Side-chain edits in a minibinder for importin subunit beta-1

The starting design is an 83-residue minibinder with three helices, and the modelling finds no reliable way to seat it on its target, the N-terminal domain of importin subunit beta-1 from Arabidopsis thaliana. Every complex described here is a computed model, and every binding outcome is a prediction drawn from such models rather than a measurement.

Target sequence: AEESLKQFQEQNLAGFLLSLAGELANDEKPVDSRKLAGLVLKNALDAKEQHRKYELVQRWLALDMSTKSQIRAFLLKTLSA

Starting binder sequence: SIFDTLNNALDKLEEKLRETESEAGLMNIMILAVIIYYIGLKEYRKAEKDKDKKKKRRVIRRSRRVMRRAARVAARADRKLDN

The two are predicted to dock like this:
């Protein structure tokens, strides 16, 4: 495939983030496992290095509105339990 | 103490929330609030098993306060994202 491995992962970003948010919201999972999912999700959206941070911001902005809304809903759901 | 650490983190997060307008920044605030919430939940669960009634009551109260505070921060960030 002509696309780089990074581009392939970028095309799967929505699914990856939804899976992490869903894991985070899963009341049947141990607290430590849900906390780990939260840390992985944080690292997928932020970084200390400016060039990496810019890349992550651009990837988030490219996600469609429905995906972003679902991720937000999962985050709020986990806090209501 | 762990609760002083969590409250300081929440103080900083609330300041960031007031200053942050970017979508990515607001999402980061929501996720950090969720992490703080779960640290509080872990302390809550440990306290439920404690035999020292006075310590148990104090820790449960402080952990619930941190959890509620974290939930409010996440909700505020979410509302800001709608704008």
């Amino acid at each position: 495939a002509e696309e780089s491995l990074k581009q392939f992962q970028e095309q799967n970003l929505a699914g990856f983030l939804l899976s992490l948010a869903g894991e985070l919201a899963n009341d049947e999972k141990p607290v430590d496992s849900r906390k780990l999912a939260g840390l992985v999700l944080k690292n997928a959206l932020d970084a200390k290095e400016q060039h990496r941070k810019y890349e992550l911001v651009q990837r988030w902005l490219a996600l469609d509105m429905s995906t972003k809304s679902q991720i937000r809903a999962f985050l709020l759901k986990t806090l209501s339990a | 103490s762990i609760f002083d650490t969590l409250n300081n983190a929440l103080d900083k997060l609330e300041e960031k929330l007031r200053e942050t307008e970017s979508e990515a920044g607001l999402m980061n605030i929501m996720i950090l609030a969720v992490i703080i919430y779960y640290i509080g939940l872990k302390e809550y669960r440990k306290a439920e098993k404690d035999k020292d009634k006075k310590k148990k009551r104090r820790v449960i109260r402080r952990s619930r306060r941190v959890m509620r505070r974290a939930a409010r921060v996440a909700a505020r960030a979410d509302r800001k994202l709608d704008n």

Each round makes one or more edits to the binder and compares the variant with the running best, which at first is the starting design.

Problem 1. What does Lys42Gly, in the binder's second helix, do to computed binding?

Solution. It stays about the same, and the edit is not kept. A long, positively charged side chain disappears, and glycine generally makes a helix less stable. Neither version settles into a reliable position on the target, however, so there are no contacts to compare.

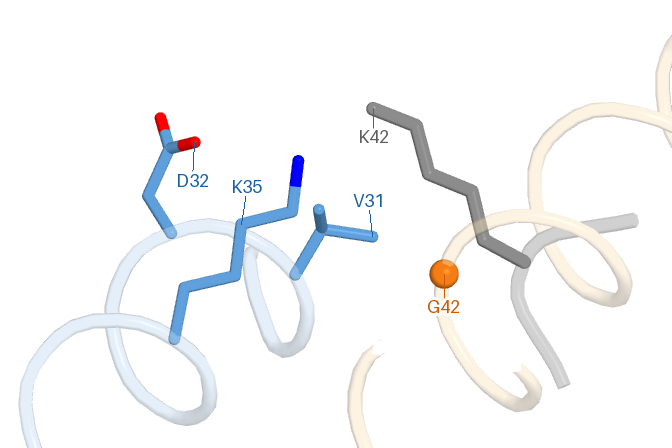
Lys42Gly near target Val31, Asp32 and Lys35, with the old side chain in gray, the new one in orange and target residues in blue. These views use one predicted model apiece and draw its polar contacts as dashes; the description keeps to bonds found in a majority of the models.

Problem 2. How does the design fare with Asp78Leu + Leu81Ala, near the end of the third helix?

Solution. The modelled interaction gets weaker, so the starting design remains the running best. One edit trades a negative charge for a hydrophobic group, and the other trims a hydrophobic side chain to a methyl. The binder's placement is uncertain before and after, and the loss cannot be assigned to either edit.

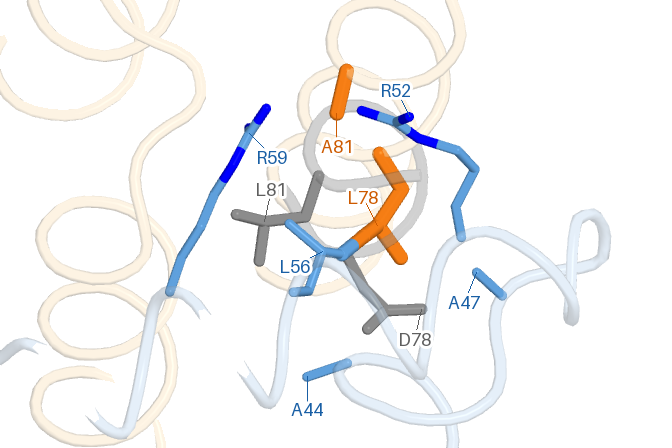
Asp78Leu + Leu81Ala, with the old binder laid onto the new pose and target Ala44, Ala47, Arg52, Leu56 and Arg59 drawn.

Problem 3. What happens when Lys42Tyr puts an aromatic ring on the second helix?

Solution. Computed binding goes down, and the lysine stays. Tyrosine is uncharged, bulkier and less flexible. No dependable contacts are available to explain the drop, but since glycine also removes the charge without a similar cost, the ring itself may be unwelcome here.

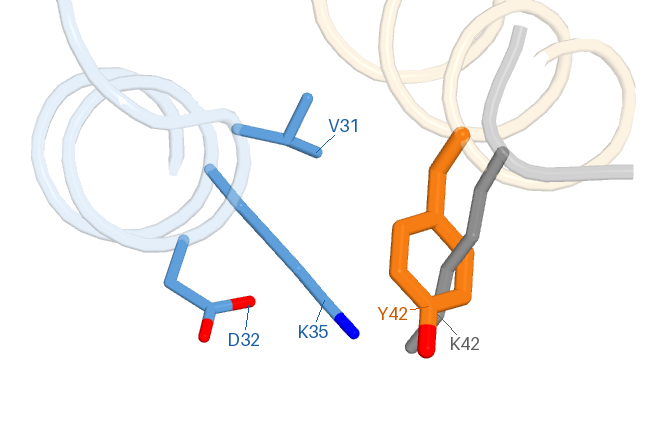
Lys42Tyr beside target Val31, Asp32 and Lys35.

Problem 4. Ala71Phe enlarges a side chain on the third helix. What follows?

Solution. The result is a weaker modelled interaction, and the edit is dropped. Phenylalanine offers much more hydrophobic surface than alanine, which helps only if a partner has room to bury it. With neither design docking convincingly, the cause of the decline remains open.

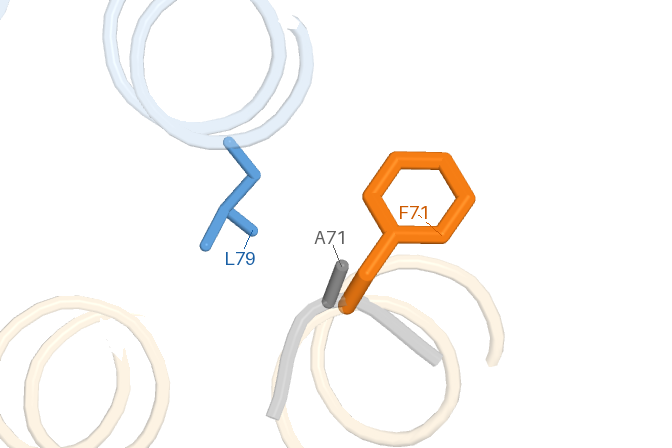
Ala71Phe with target Leu79.

Problem 5. What is the effect of Glu23Met, early in the second helix?

Solution. Computed binding falls, so the glutamate is retained. Methionine is similarly long and flexible but cannot form a salt bridge. The charge may matter, although both complexes are too uncertain to reveal a partner for it.

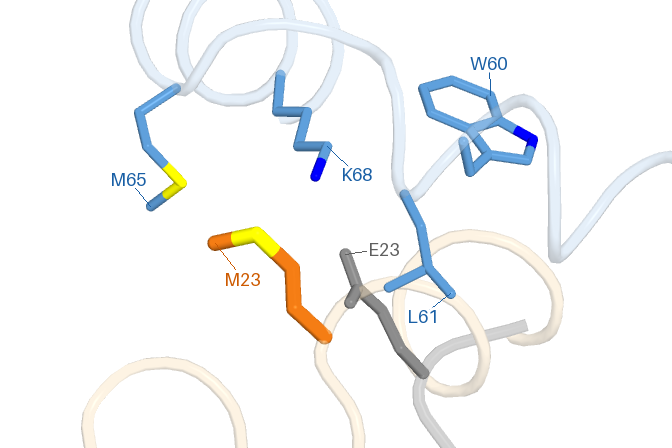
Glu23Met among target Trp60, Leu61, Met65 and Lys68.

Problem 6. Does Arg57Lys, in the third helix, change the modelled interaction?

Solution. It is essentially unchanged, and the starting design is still the running best. The swap preserves the positive charge. The arginine version has no trustworthy placement, and the new lysine makes no consistent contact with the target.

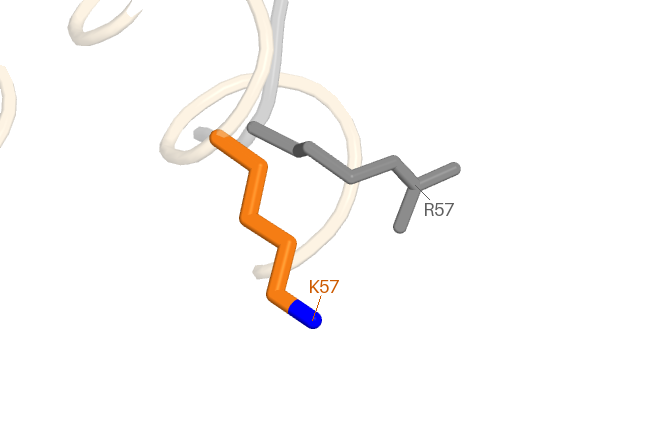
Arg57Lys, with no target residue close enough to be drawn.

Problem 7. What comes of Asn28Ile + Ala71Lys, which alters the second and third helices together?

Solution. The modelled interaction gets far stronger, and both edits pass into the new running best. Where the starting design has no clear seat, this variant has defined contacts. Binder Ile28 rests against target Lys42, Leu45 and Asp46, while binder Lys71 lies along target Leu79 and donates a hydrogen bond to its backbone.

Isoleucine plausibly suits the leucine and the hydrocarbon stem of the target's lysine better than asparagine, whose polar amide is costly to bury. Because the edits arrive together, this round alone cannot divide the credit.

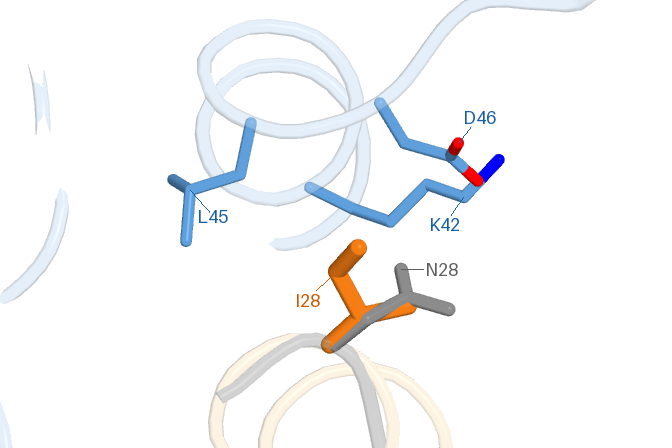
Asn28Ile with target Lys42, Leu45 and Asp46.

Problem 8. How does the running best respond to Tyr38Asp in the second helix?

Solution. Computed binding goes up, and the edit is carried forward. The tyrosine touches target Leu24, Val31, Arg34 and Thr78, with hydrogen bonds to Arg34 and the backbone of Leu24. Aspartate exchanges all of this for a salt bridge with target Arg34.

Its neighbours adjust as well. Binder Tyr37 gains a hydrogen bond to the backbone of target Leu79. Binder Lys42 comes to rest on target Val31 and is no longer close to the like charge of target Lys35, while binder Ile39 loses its contact with that same lysine. The gain probably reflects better charge pairing together with these shifts.

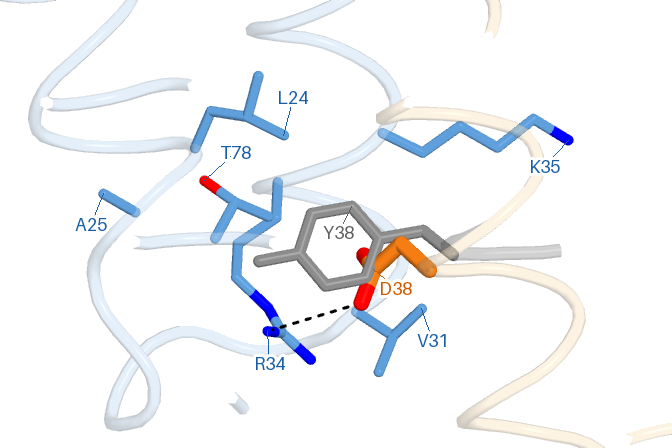
Tyr38Asp amid target Leu24, Ala25, Val31, Arg34, Lys35 and Thr78.

Problem 9. Met30Val places a shorter, branched side chain on the second helix. With what result?

Solution. Computed binding holds about level, and the running best keeps its methionine. Methionine reaches target Leu75 and Leu76, whereas valine reaches only Leu75. Elsewhere, binder Ile39 regains contact with target Lys35, and binder Lys71 stops leaning on target Leu79. A smaller hydrophobic residue appears to be tolerated here.

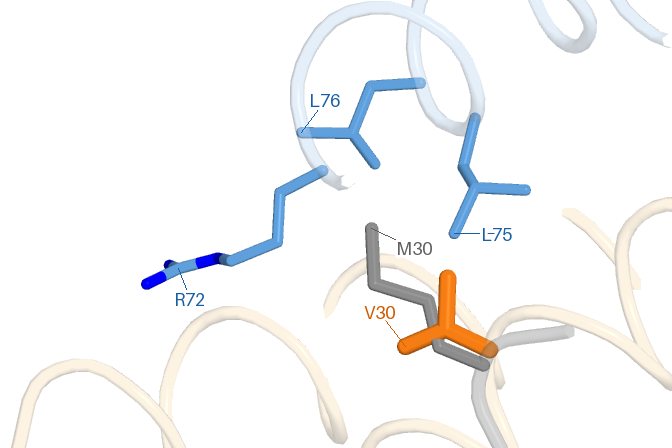
Met30Val facing target Arg72, Leu75 and Leu76.

Problem 10. What does Ala75Lys do on the third helix?

Solution. It strengthens the modelled interaction, and this variant becomes the running best. The alanine has no regular contact with the target, and the lysine only grazes target Leu76 and Leu79. So light a touch does not explain the gain. Lysine may suit a partly exposed position at the rim of the interface, but that is conjecture.

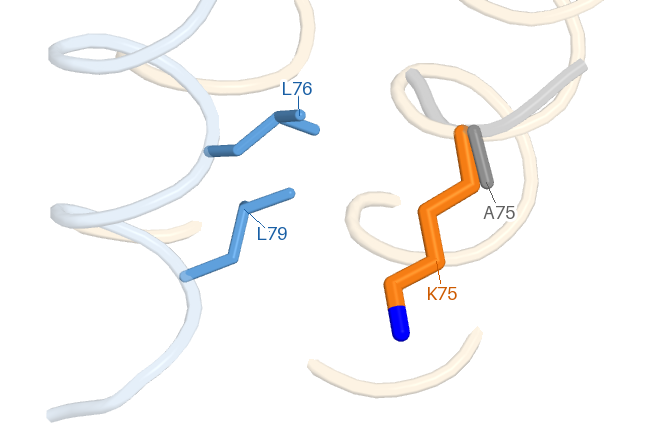
Ala75Lys near target Leu76 and Leu79.

Problem 11. What is the outcome of Met30Leu + Leu81Gln, on the second and third helices?

Solution. Computed binding goes down sharply, and neither edit is kept. In the running best, binder Met30 now nestles against target Arg72, Leu75 and Leu76, and binder Leu81 also touches that arginine. After the edits, the binder can no longer be placed with confidence.

Leucine may fit poorly where flexible methionine lies, or polar glutamine may remove useful hydrophobic cover from the arginine's stem. The tolerance for valine at binder position 30 casts some suspicion on Leu81Gln, but valine and leucine differ in shape, and neither edit is tested alone.

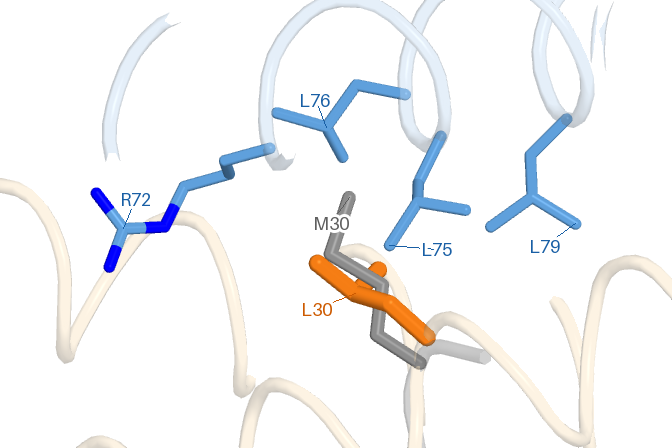
Met30Leu with target Arg72, Leu75, Leu76 and Leu79.

Problem 12. Lys71Ala restores a starting residue on the third helix. How does it compare?

Solution. The modelled interaction is about as strong as before, and the running best retains Lys71. Alanine touches target Leu79 as the lysine does, and binder Lys75 now settles against that leucine too. This suggests that Asn28Ile supplies most of the gain in round 7, although Lys75, absent in that round, may be covering for the missing lysine.

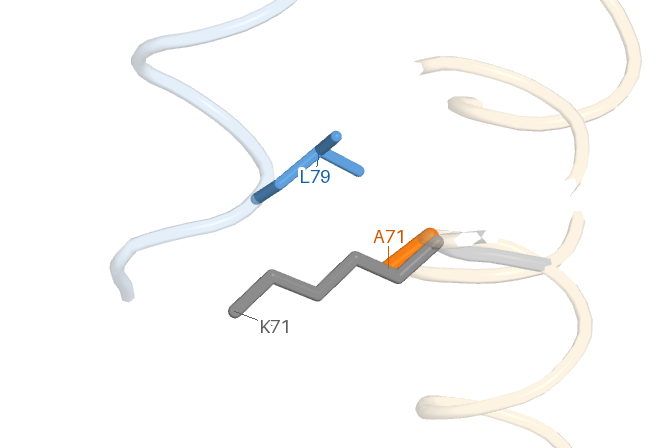
Lys71Ala next to target Leu79.

Problem 13. What happens with Phe3Ile, near the start of the first helix?

Solution. There is no appreciable change in computed binding, and the edit is not adopted. Neither side chain has a lasting contact with the target. Binder Arg45 loses both a salt bridge with target Asp27 and an unfavourable closeness to target Arg34, changes that may offset each other.

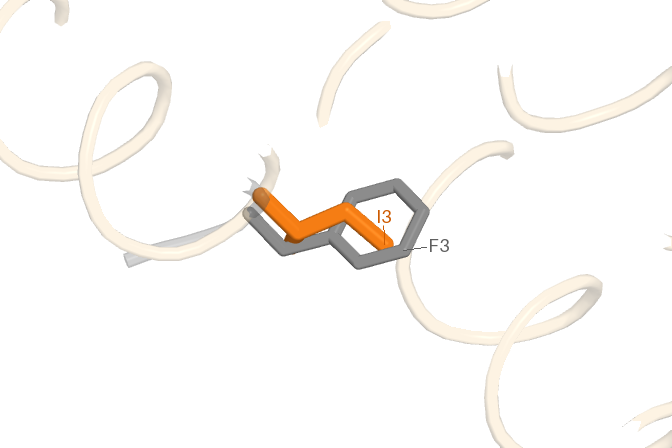
Phe3Ile, with no target residue near enough to appear.

Problem 14. How does Asp78Asn, which removes a charge from the third helix, affect the design?

Solution. The modelled interaction stays much the same, leaving the running best as it is. The aspartate forms a salt bridge with target Arg72, makes a backbone hydrogen bond to it and touches target Leu76. Asparagine keeps the latter contacts and replaces the salt bridge with a hydrogen bond, so a neutral polar partner seems sufficient here.

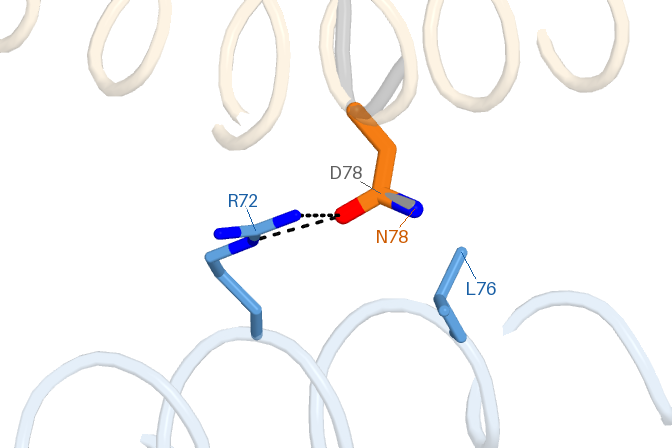
Asp78Asn beside target Arg72 and Leu76.

The best design overall is the one from round 10, which carries Asn28Ile + Tyr38Asp + Ala71Lys + Ala75Lys. Its computed binding is far stronger than that of the starting design, and its interface is predicted with confidence.

Final binder sequence: SIFDTLNNALDKLEEKLRETESEAGLMIIMILAVIIYDIGLKEYRKAEKDKDKKKKRRVIRRSRRVMRRAKRVAKRADRKLDN

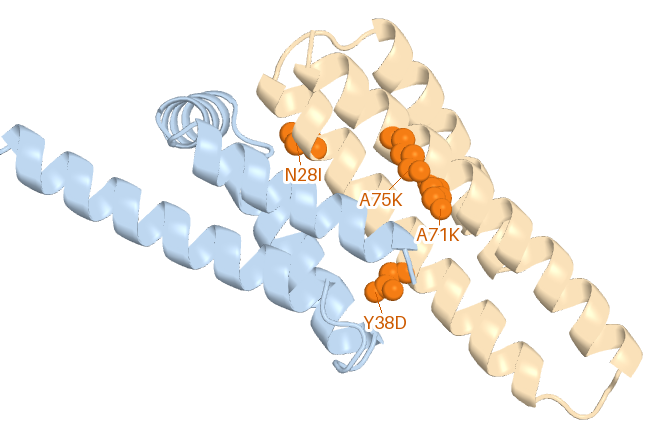
The whole final complex, with the target in pale blue, the binder in pale orange and side chains that differ from the start as orange spheres.

The predictions favor a binder that lays a hydrophobic stripe of its second helix across the target's helices. Binder Met27 and Ile28 meet target Leu45, while binder Met30, Ile31 and Val34 gather around target Leu75. Isoleucine at binder position 28 is the likeliest source of the large gain, and position 30 accepts methionine or valine. Binder Tyr37, Lys71 and Ala74 surround target Leu79, with alanine also serving at 71 when the favored lysine is present at 75.

Around this core, the models favor complementary charges. Aspartate is preferred to tyrosine at binder position 38, opposite target Arg34. Binder Glu23, Lys42 and Arg45 pair with target Lys68, Asp32 and Asp27, respectively. Binder Asp78, Leu81 and Asp82 engage target Arg72, and asparagine can stand in at 78.

The predictions argue against methionine at binder position 23 and the aromatic residues tried at 42 and 71, though these are tested only in a design with no settled placement. They also disfavor both paired edits that replace binder Leu81, so keeping that leucine is the cautious choice even though its own contribution is never isolated.